The target is a DUF3846 domain-containing protein from Typhavirus: MSAVPSGGVLIYPTGKVAKVAGMLGLRELQRDMGGYVQAVPVEWDDDGTTSTTLWCNEDGKAMGLPVNDLATRVWWTLCPEMANRDNLVGTVLFTGPVQESGYGQLTQAAWDVIETITTA

The starting binder is a nanobody of 116 residues: QVQLVESGGGLVRTGGSLRLSCAASGSSLKVAFFKWYRQAPGLQREWIATIYSSGLVKYASSVEGRFTGSRENEETVYLYLNNLEPEDTAVYYCEVRDANTARSYWGQGTQVTVSS

Backbone model:
Amino acid sequence: MSAVPSGGVLIYPTGKVAKVAGMLGLRELQRDMGGYVQAVPVEWDDDGTTSTTLWCNEDGKAMGLPVNDLATRVWWTLCPEMANRDNLVGTVLFTGPVQESGYGQLTQAAWDVIETITTA
Amino acid sequence: QVQLVESGGGLVRTGGSLRLSCAASGSSLKVAFFKWYRQAPGLQREWIATIYSSGLVKYASSVEGRFTGSRENEETVYLYLNNLEPEDTAVYYCEVRDANTARSYWGQGTQVTVSS
């Protein structure tokens, strides 16, 4: 069981995966996503608060960004309600919950799933 | 295609213990996780534990401290049920999620009955 990357994990449409050391600021997020970003809830705690979030370009489909098959598989595995109903495009970042000053860490459980899917 | 079989259910007295097994098989299966659920008559299916590929286990609060999940190997997991109560009576189901396809597979269930 490897340590949770404290800044989350980036998945590129090429299939490249990058562990992020330390929380990205808004400016870095916008640069990595190629525009304005949206936060999409993926998993929730028992009290209904988000525990896993993904971040992506909010206009990515309109811009024609490439489908991100690997990030989409992660999304569908963590959130089966979305399976075969929507896909992700462009670069995607998985993190913990949205917070006032940024975002929290992935849980160890979420990271285990992401790591299982993204390592050959 | 994936086949999934639960076993180990039975009749036990209050305070007793059981070990449930869930075995998945299928060419090209890469397990993301297993989940255990239970369903008592007339109730909704209740999630009780998730066993991840690393062996990490997450439990529902209703069973934490009494039930223990473990991973035997890539395709087999156990659920140890300890200090059983009549309220634990249910059909116990296993789900496996394929990391390659994000598809889930379910077994037919195994009955656990706890007598007072």
């Amino acid at each position: 069981m490897s340590a949770v990357p404290s800044g989350g994990v980036l998945i590129y449409p090429t299939g490249k995966v990058a562990k992020v050391a330390g929380m990205l600021g808004l400016r870095e997020l916008q640069r990595d996503m190629g525009g304005y970003v949206q936060a999409v809830p993926v998993e929730w705690d028992d009290d209904g608060t988000t525990s896993t979030t993904l971040w992506c370009n909010e206009d990515g489909k309109a811009m024609g960004l490439p489908v991100n098959d690997l990030a989409t598989r992660v999304w569908w595995t963590l959130c089966p309600e979305m399976a075969n109903r929507d896909n992700l495009v462009g670069t995607v970042l998985f993190t913990g919950p949205v917070q006032e000053s940024g975002y929290g860490q992935l849980t160890q459980a979420a990271w285990d799933v992401i790591e299982t899917i993204t390592t050959a | 295609q994936v086949q999934l079989v639960e076993s180990g259910g039975g009749l036990v007295r209050t305070g007793g213990s059981l070990r449930l097994s869930c075995a998945a098989s299928g060419s090209s299966l890469k397990v993301a996780f297993f989940k255990w659920y239970r369903q008592a008559p007339g109730l909704q299916r209740e999630w009780i534990a998730t066993i991840y590929s690393s062996g990490l286990v997450k439990y529902a609060s209703s069973v934490e401290g009494r039930f223990t999940g473990s991973r035997e190997n890539e395709e087999t997991v156990y659920l140890y049920l300890n200090n059983l109560e009549p309220e634990d009576t249910a059909v116990y189901y296993c789900e496996v999620r394929d990391a390659n396809t994000a598809r889930s597979y379910w077994g037919q269930g195994t009955q656990v009955t706890v007598s007072s």

The site is largely helical, with target residues W76, T77 and P80 in one stretch and Q108, A109, D112, V113 and T116 in another. The nanobody's CDR3 loop meets the first through R97 and A102. The second receives K30 and F33 from CDR1, and Y52, S53, S54 and L56 from CDR2. Numbering runs sequentially along each chain and follows no antibody scheme. Every structure and every effect on binding here is computed, not measured.

What happens with A102→E, in CDR3? The mutant ranks far lower than the starting design. The alanine rests against the target's W76 and T77, and with glutamate the nanobody can no longer be placed with confidence. A plausible reason is that a charged group pays heavily for shedding water beside a tryptophan ring.

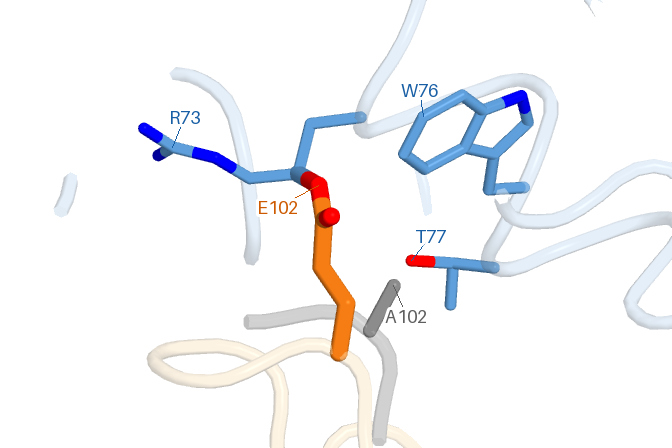
A102→E is shown with the old side chain in gray, the new one in orange, and the target's R73, W76 and T77 in blue. Each close-up shows one of several predicted models, with close polar atoms joined by dashes; the discussion ignores those that don't recur across predictions.

How does A32→L, in CDR1, fare? It is predicted to bind much worse than the start. The alanine only grazes the target's T77, and the leucine mutant has no reliable binding arrangement. A light contact need not mean ample room: leucine may be too long, or branch in an awkward place, for this gap.

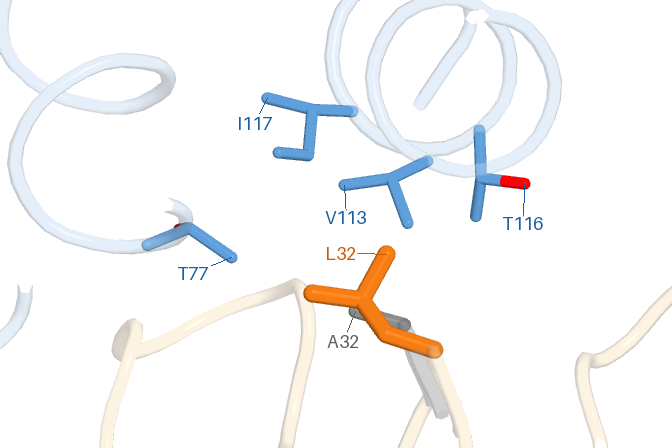
A32→L appears with the target's T77, V113, T116 and I117.

Does S53→T, in CDR2, make a difference? Predicted affinity is about unchanged, and the start remains the best design so far. Serine hydrogen-bonds to the target's D112 and T116, while threonine keeps the bond to T116 alone. This suggests that a small hydroxyl side chain suffices here, even without the bond to D112.

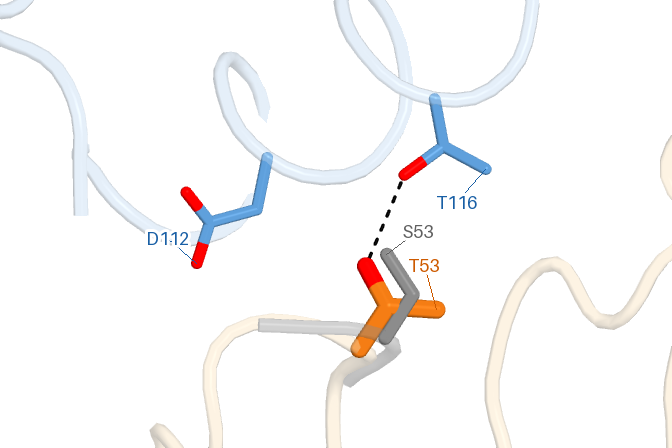
S53→T is drawn beside the target's D112 and T116.

What comes of L56→I + A99→L, in CDR2 and CDR3? The mutant scores far below the starting design. L56 lies against the target's M1, Q108 and A109, and A99 just brushes its R73, T116 and I117. After the replacements, no dependable complex emerges. Altered branching at 56 or added bulk at 99 could spoil the fit, but the pair does not tell us which.

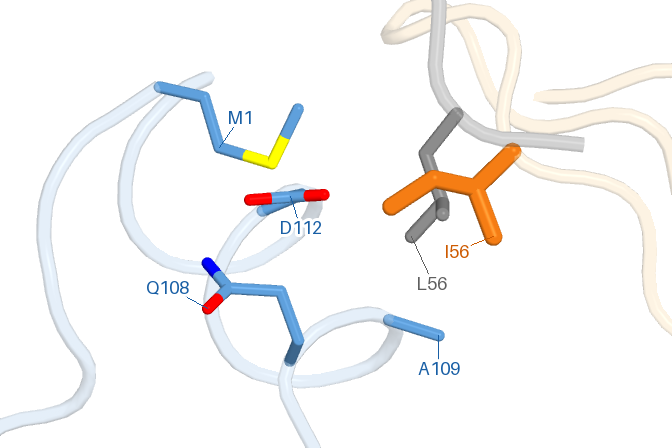
This view shows L56→I with the target's M1, Q108, A109 and D112.

Suppose we make F33→S, in CDR1: what follows? Predicted affinity decreases sharply. The phenylalanine ring covers the target's V113, and with serine the nanobody's placement becomes uncertain. A small polar side chain probably cannot stand in for a ring that shields a hydrophobic surface from water.

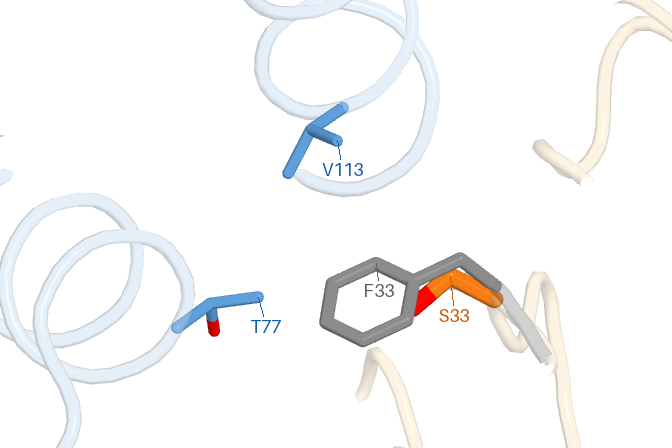
F33→S is overlaid on the earlier design's pose, with the target's T77 and V113.

What about reversing a charge in CDR3, with R97→D? This mutant is predicted to bind far more weakly than the start. Arginine donates a hydrogen bond to the backbone of the target's T77 and leans on its P80; the aspartate version finds no convincing position. Aspartate is much shorter and normally only accepts hydrogen bonds, so it is unlikely to do either job.

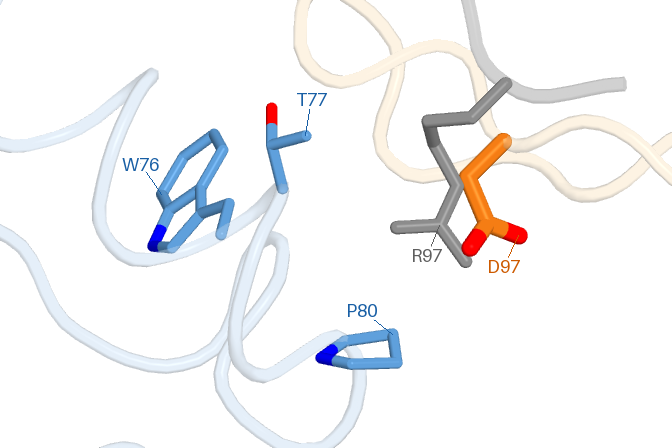
R97→D, superimposed on the earlier complex, appears with the target's W76, T77 and P80.

Where does Y52→S + S54→Y, an exchange within CDR2, leave the design? It ranks far lower. Y52 sits on the target's A109 and V113, while S54 touches the target's M1 and hydrogen-bonds to its D112 through both backbone and side chain. With the two swapped, the binding geometry is unresolved. Lost nonpolar cover at 52, crowding at 54, or both could be responsible.

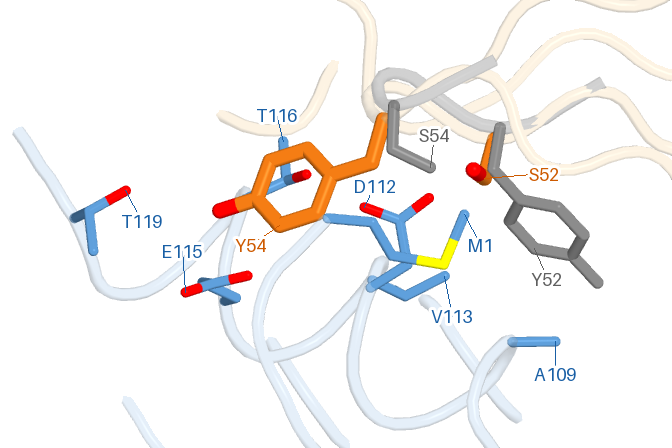
Y52→S + S54→Y is placed in the earlier pose, with the target's M1, A109, D112, V113, E115, T116 and T119.

And A32→L + F33→E, side by side in CDR1? The mutant scores far below the start. The light touch of A32 on the target's T77 and the contact of F33 with its V113 give way to a complex too uncertain to read. Leucine at 32 is already damaging alone, so we cannot assign glutamate a share, although a charge seems a poor partner for valine.

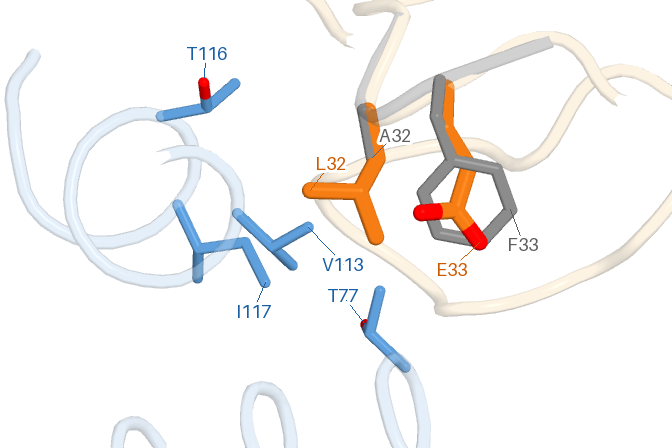
A32→L + F33→E is overlaid on the earlier complex, with the target's T77, V113, T116 and I117.

What does K30→G, in CDR1, do? It is predicted to bind worse than the start. Lysine lies along the target's T116 and hydrogen-bonds to its backbone, whereas glycine makes no lasting contact. Removing the side chain presumably costs that attachment and may also loosen the loop.

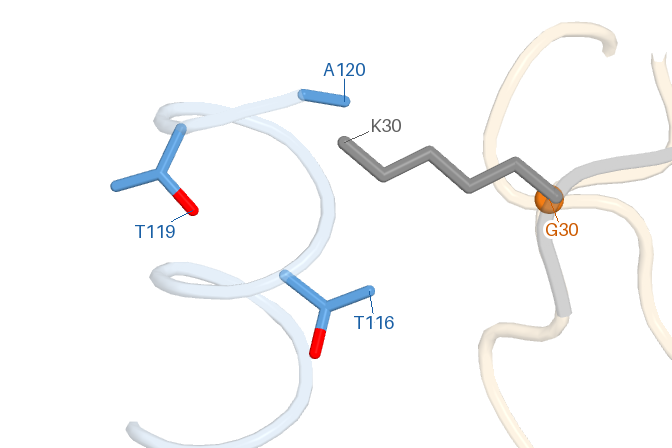
K30→G is shown with the target's T116, T119 and A120.

How does a polar replacement there, K30→N, compare? Predicted affinity decreases relative to the starting design. Asparagine only skims the target's T116 and A120, and the backbone hydrogen bond is gone. Taken with glycine, this suggests that position 30 needs reach, since asparagine can donate a hydrogen bond but is considerably shorter than lysine.

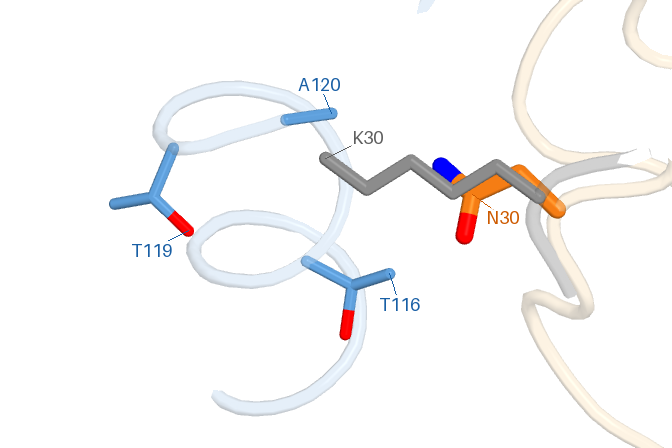
K30→N appears alongside the target's T116, T119 and A120.

What is the effect of A99→T, in CDR3? The mutant is predicted to bind better, and becomes the best design so far. Where alanine hardly reaches the target's R73, T116 and I117, threonine settles against I117, plausibly because its short branch fills a small gap.

Contacts change elsewhere too. The binder's K35 gains packing and a salt bridge with D46, in a target loop, and the binder's framework residue W47 also meets D46, while its A102 loses contact with the target's T77. The benefit may therefore come partly from a shift in how the nanobody sits. T99 is carried forward.

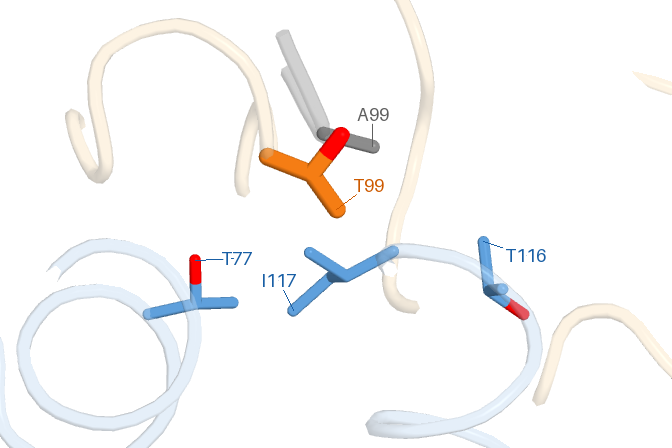
A99→T is drawn with the target's T77, T116 and I117.

With T99 in place, what does S53→L bring? It ranks far lower than the best design so far. Serine hydrogen-bonds to the target's D112 and T116, but leucine keeps only a faint contact with T116. The binder also loses the packing of K35 on target D46 and of Y52 on target D112. Since threonine is tolerated here, the likely trouble is leucine's greater bulk, its lack of a hydroxyl, or both.

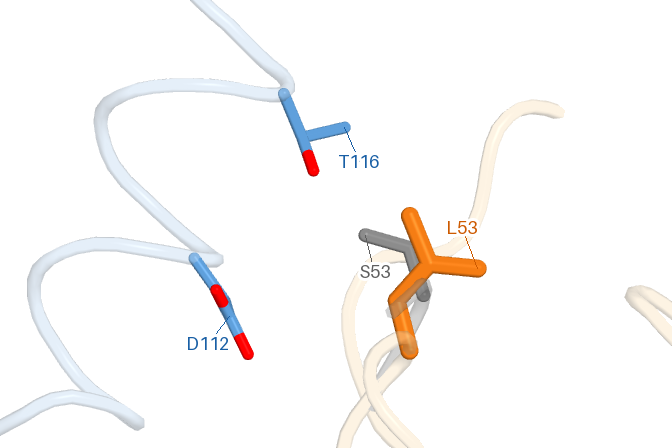
This close-up shows S53→L with the target's D112 and T116.

How does the design respond to L56→S? Predicted affinity decreases greatly. Leucine spans the target's M1, Q108 and A109, while serine has no persistent hold on the target. This part of CDR2 appears to depend on a nonpolar side chain large enough to cover that patch.

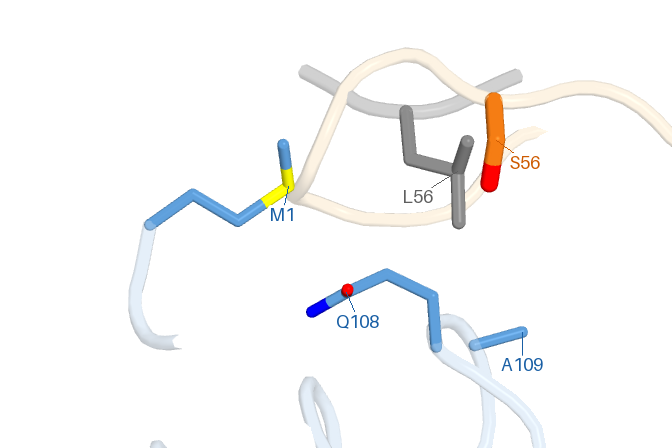
L56→S appears with the target's M1, Q108 and A109.

What should we expect from A32→V + Y52→V? The mutant is predicted to bind more tightly, and both replacements join T99 in the best design so far. A32 scarcely meets the target's T77 and V113, whereas V32 nestles against these and against T116 and I117. V52 keeps tyrosine's contacts with the target's W44, A109 and V113, giving up D112.

Around them, the binder's F33 gains contact with target W44, its K35 hydrogen-bonds to that residue's backbone, and its S53 presses on target T116. S53 loses its hydrogen bonds to target D112, and S54 loses the one from its backbone. Compact valine may fit at 32 where the longer leucine does not, but neither replacement is tested alone, so the credit belongs to the pair.

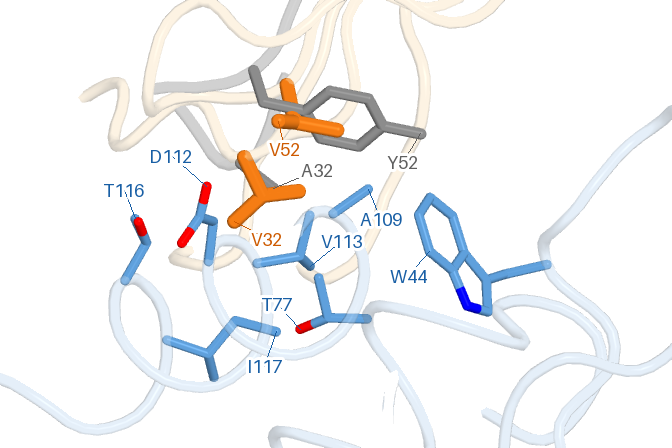
A32→V + Y52→V is shown with the target's W44, T77, A109, D112, V113, T116 and I117.

What happens when K35→H + A102→V alters CDR1 and CDR3 together? The mutant scores far below the best design so far. K35 bonds to the backbone of the target's W44 and pairs with its D46, and A102 rests on its W76. The mutant cannot be positioned with any assurance. Histidine, shorter and mostly uncharged, would probably lose the salt bridge, although this comparison cannot separate its effect from valine's.

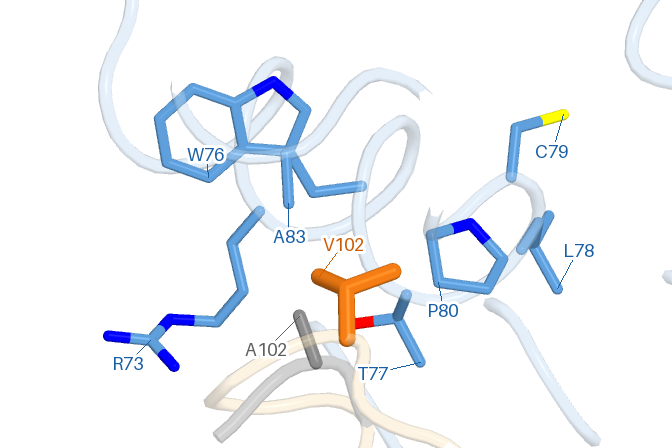
A102→V is superimposed on the earlier pose, with the target's R73, W76, T77, L78, C79, P80 and A83.

How does R97→Q, an uncharged replacement, turn out? It is predicted to bind much worse. In the best design so far, arginine hydrogen-bonds to the backbone of the target's T77 and L78 and lies against T77 and P80. Glutamine leaves the nanobody without a trustworthy placement. Its amide can donate hydrogen bonds, so arginine's length, charge or shape seems to matter as well.

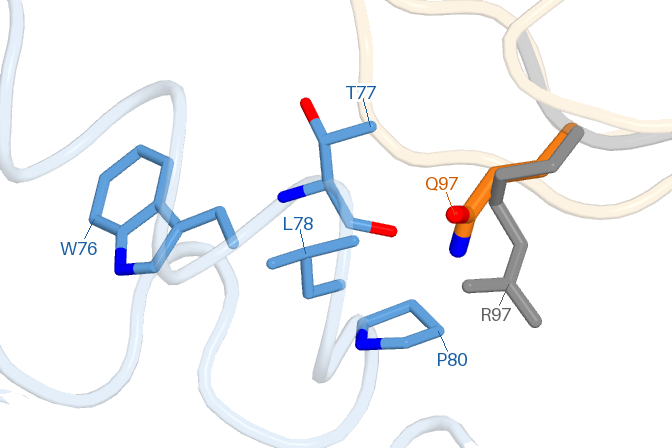
R97→Q, placed in the earlier pose, is drawn with the target's W76, T77, L78 and P80.

What do we get from A102→I? The mutant ranks higher, and I102 is kept in the best design so far. Both alanine and isoleucine lie against the target's W76, so the contacts alone do not explain the gain. A larger hydrophobic side chain may cover the ring more fully, which would also fit the poor showing of glutamate. It further hints, without proof, that histidine is the main problem in K35→H + A102→V.

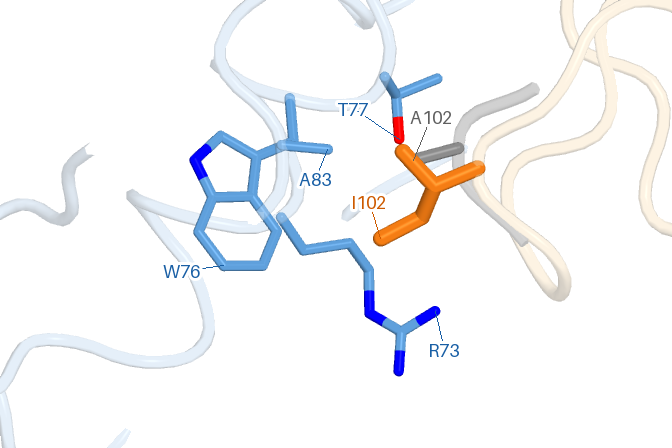
A102→I appears with the target's R73, W76, T77 and A83.

What if the replacement at 97 keeps the charge, as R97→K does? Predicted affinity decreases steeply. Arginine bonds to the backbone of the target's T77 and contacts T77 and P80, while the lysine mutant yields no well-defined complex. Positive charge is apparently not enough. With aspartate, glutamine and lysine all ranking far lower, the likeliest requirement is arginine's long reach and its flat, hydrogen-donating guanidinium group.

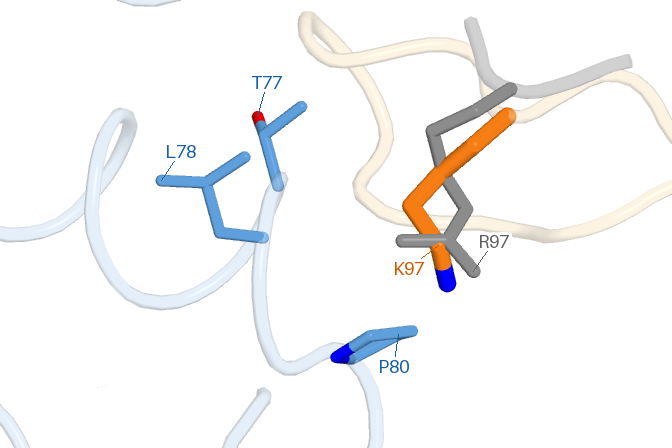
R97→K is overlaid on the earlier complex, with the target's T77, L78 and P80.

How does K35→S fare? It is predicted to bind far more weakly than the best design so far, so lysine stays. K35 supplies a hydrogen bond to the backbone of the target's W44, along with packing and a salt bridge at its D46. With serine, it is unclear how the nanobody would sit. Serine has neither lysine's length nor its charge, which suggests that this link to the acidic loop has become an important anchor.

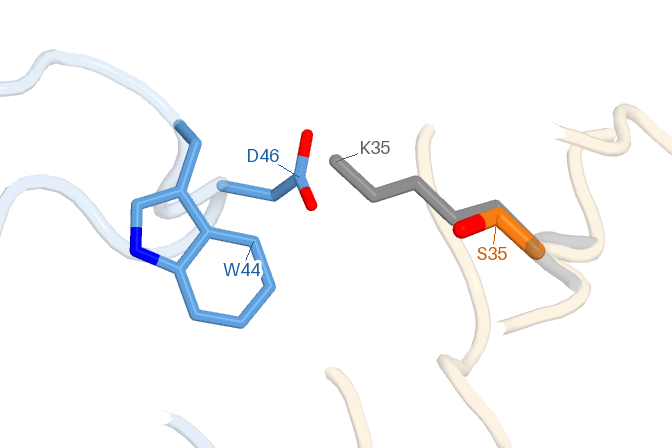
K35→S is superimposed on the earlier pose, with the target's W44 and D46.

The best design overall carries A32→V + Y52→V + A99→T + A102→I. It ranks far higher than the start, and its interface is predicted with confidence. Its sequence is: QVQLVESGGGLVRTGGSLRLSCAASGSSLKVVFFKWYRQAPGLQREWIATIVSSGLVKYASSVEGRFTGSRENEETVYLYLNNLEPEDTAVYYCEVRDTNTIRSYWGQGTQVTVSS

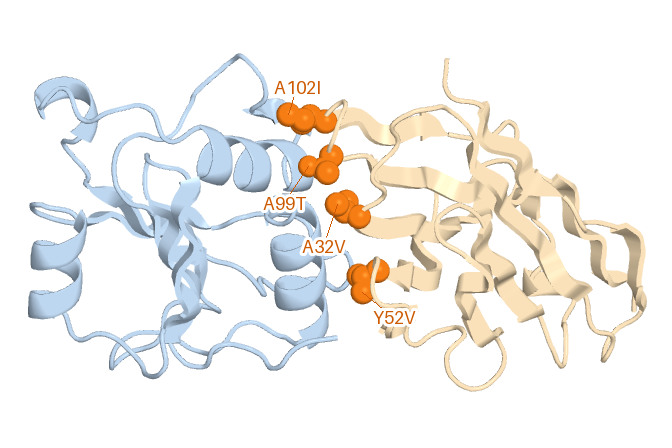
The whole final complex shows the target in pale blue and the binder in pale orange, with the side chains that differ from the start as orange spheres.

What, then, does this target want from a binder? The predictions favor two positively charged anchors. One is arginine at 97, bonded to the backbone of the target's T77, where even lysine is no substitute. The other is lysine at 35, paired with the target's D46. The binder's W47 and K58 also meet that acidic loop in the final model, although neither is varied.

Against the helices, the predictions favor closely fitted, mostly nonpolar side chains: valines at 32 and 52, supported as a pair, threonine at 99 by the target's I117, leucine at 56 by its M1 and Q108, and isoleucine at 102 on its W76. Phenylalanine stays at 33, where it ends up against the target's W44. Around the target's D112 and T116, they favor a long lysine at 30 and a small hydroxyl side chain at 53, with serine at 54 keeping its hydrogen bond to D112.

The predictions disfavor leucine at 32 or 53, serine in place of the hydrophobic residues at 33 or 56, glutamate at 102, and the shorter side chains tried at 30, 35 and 97.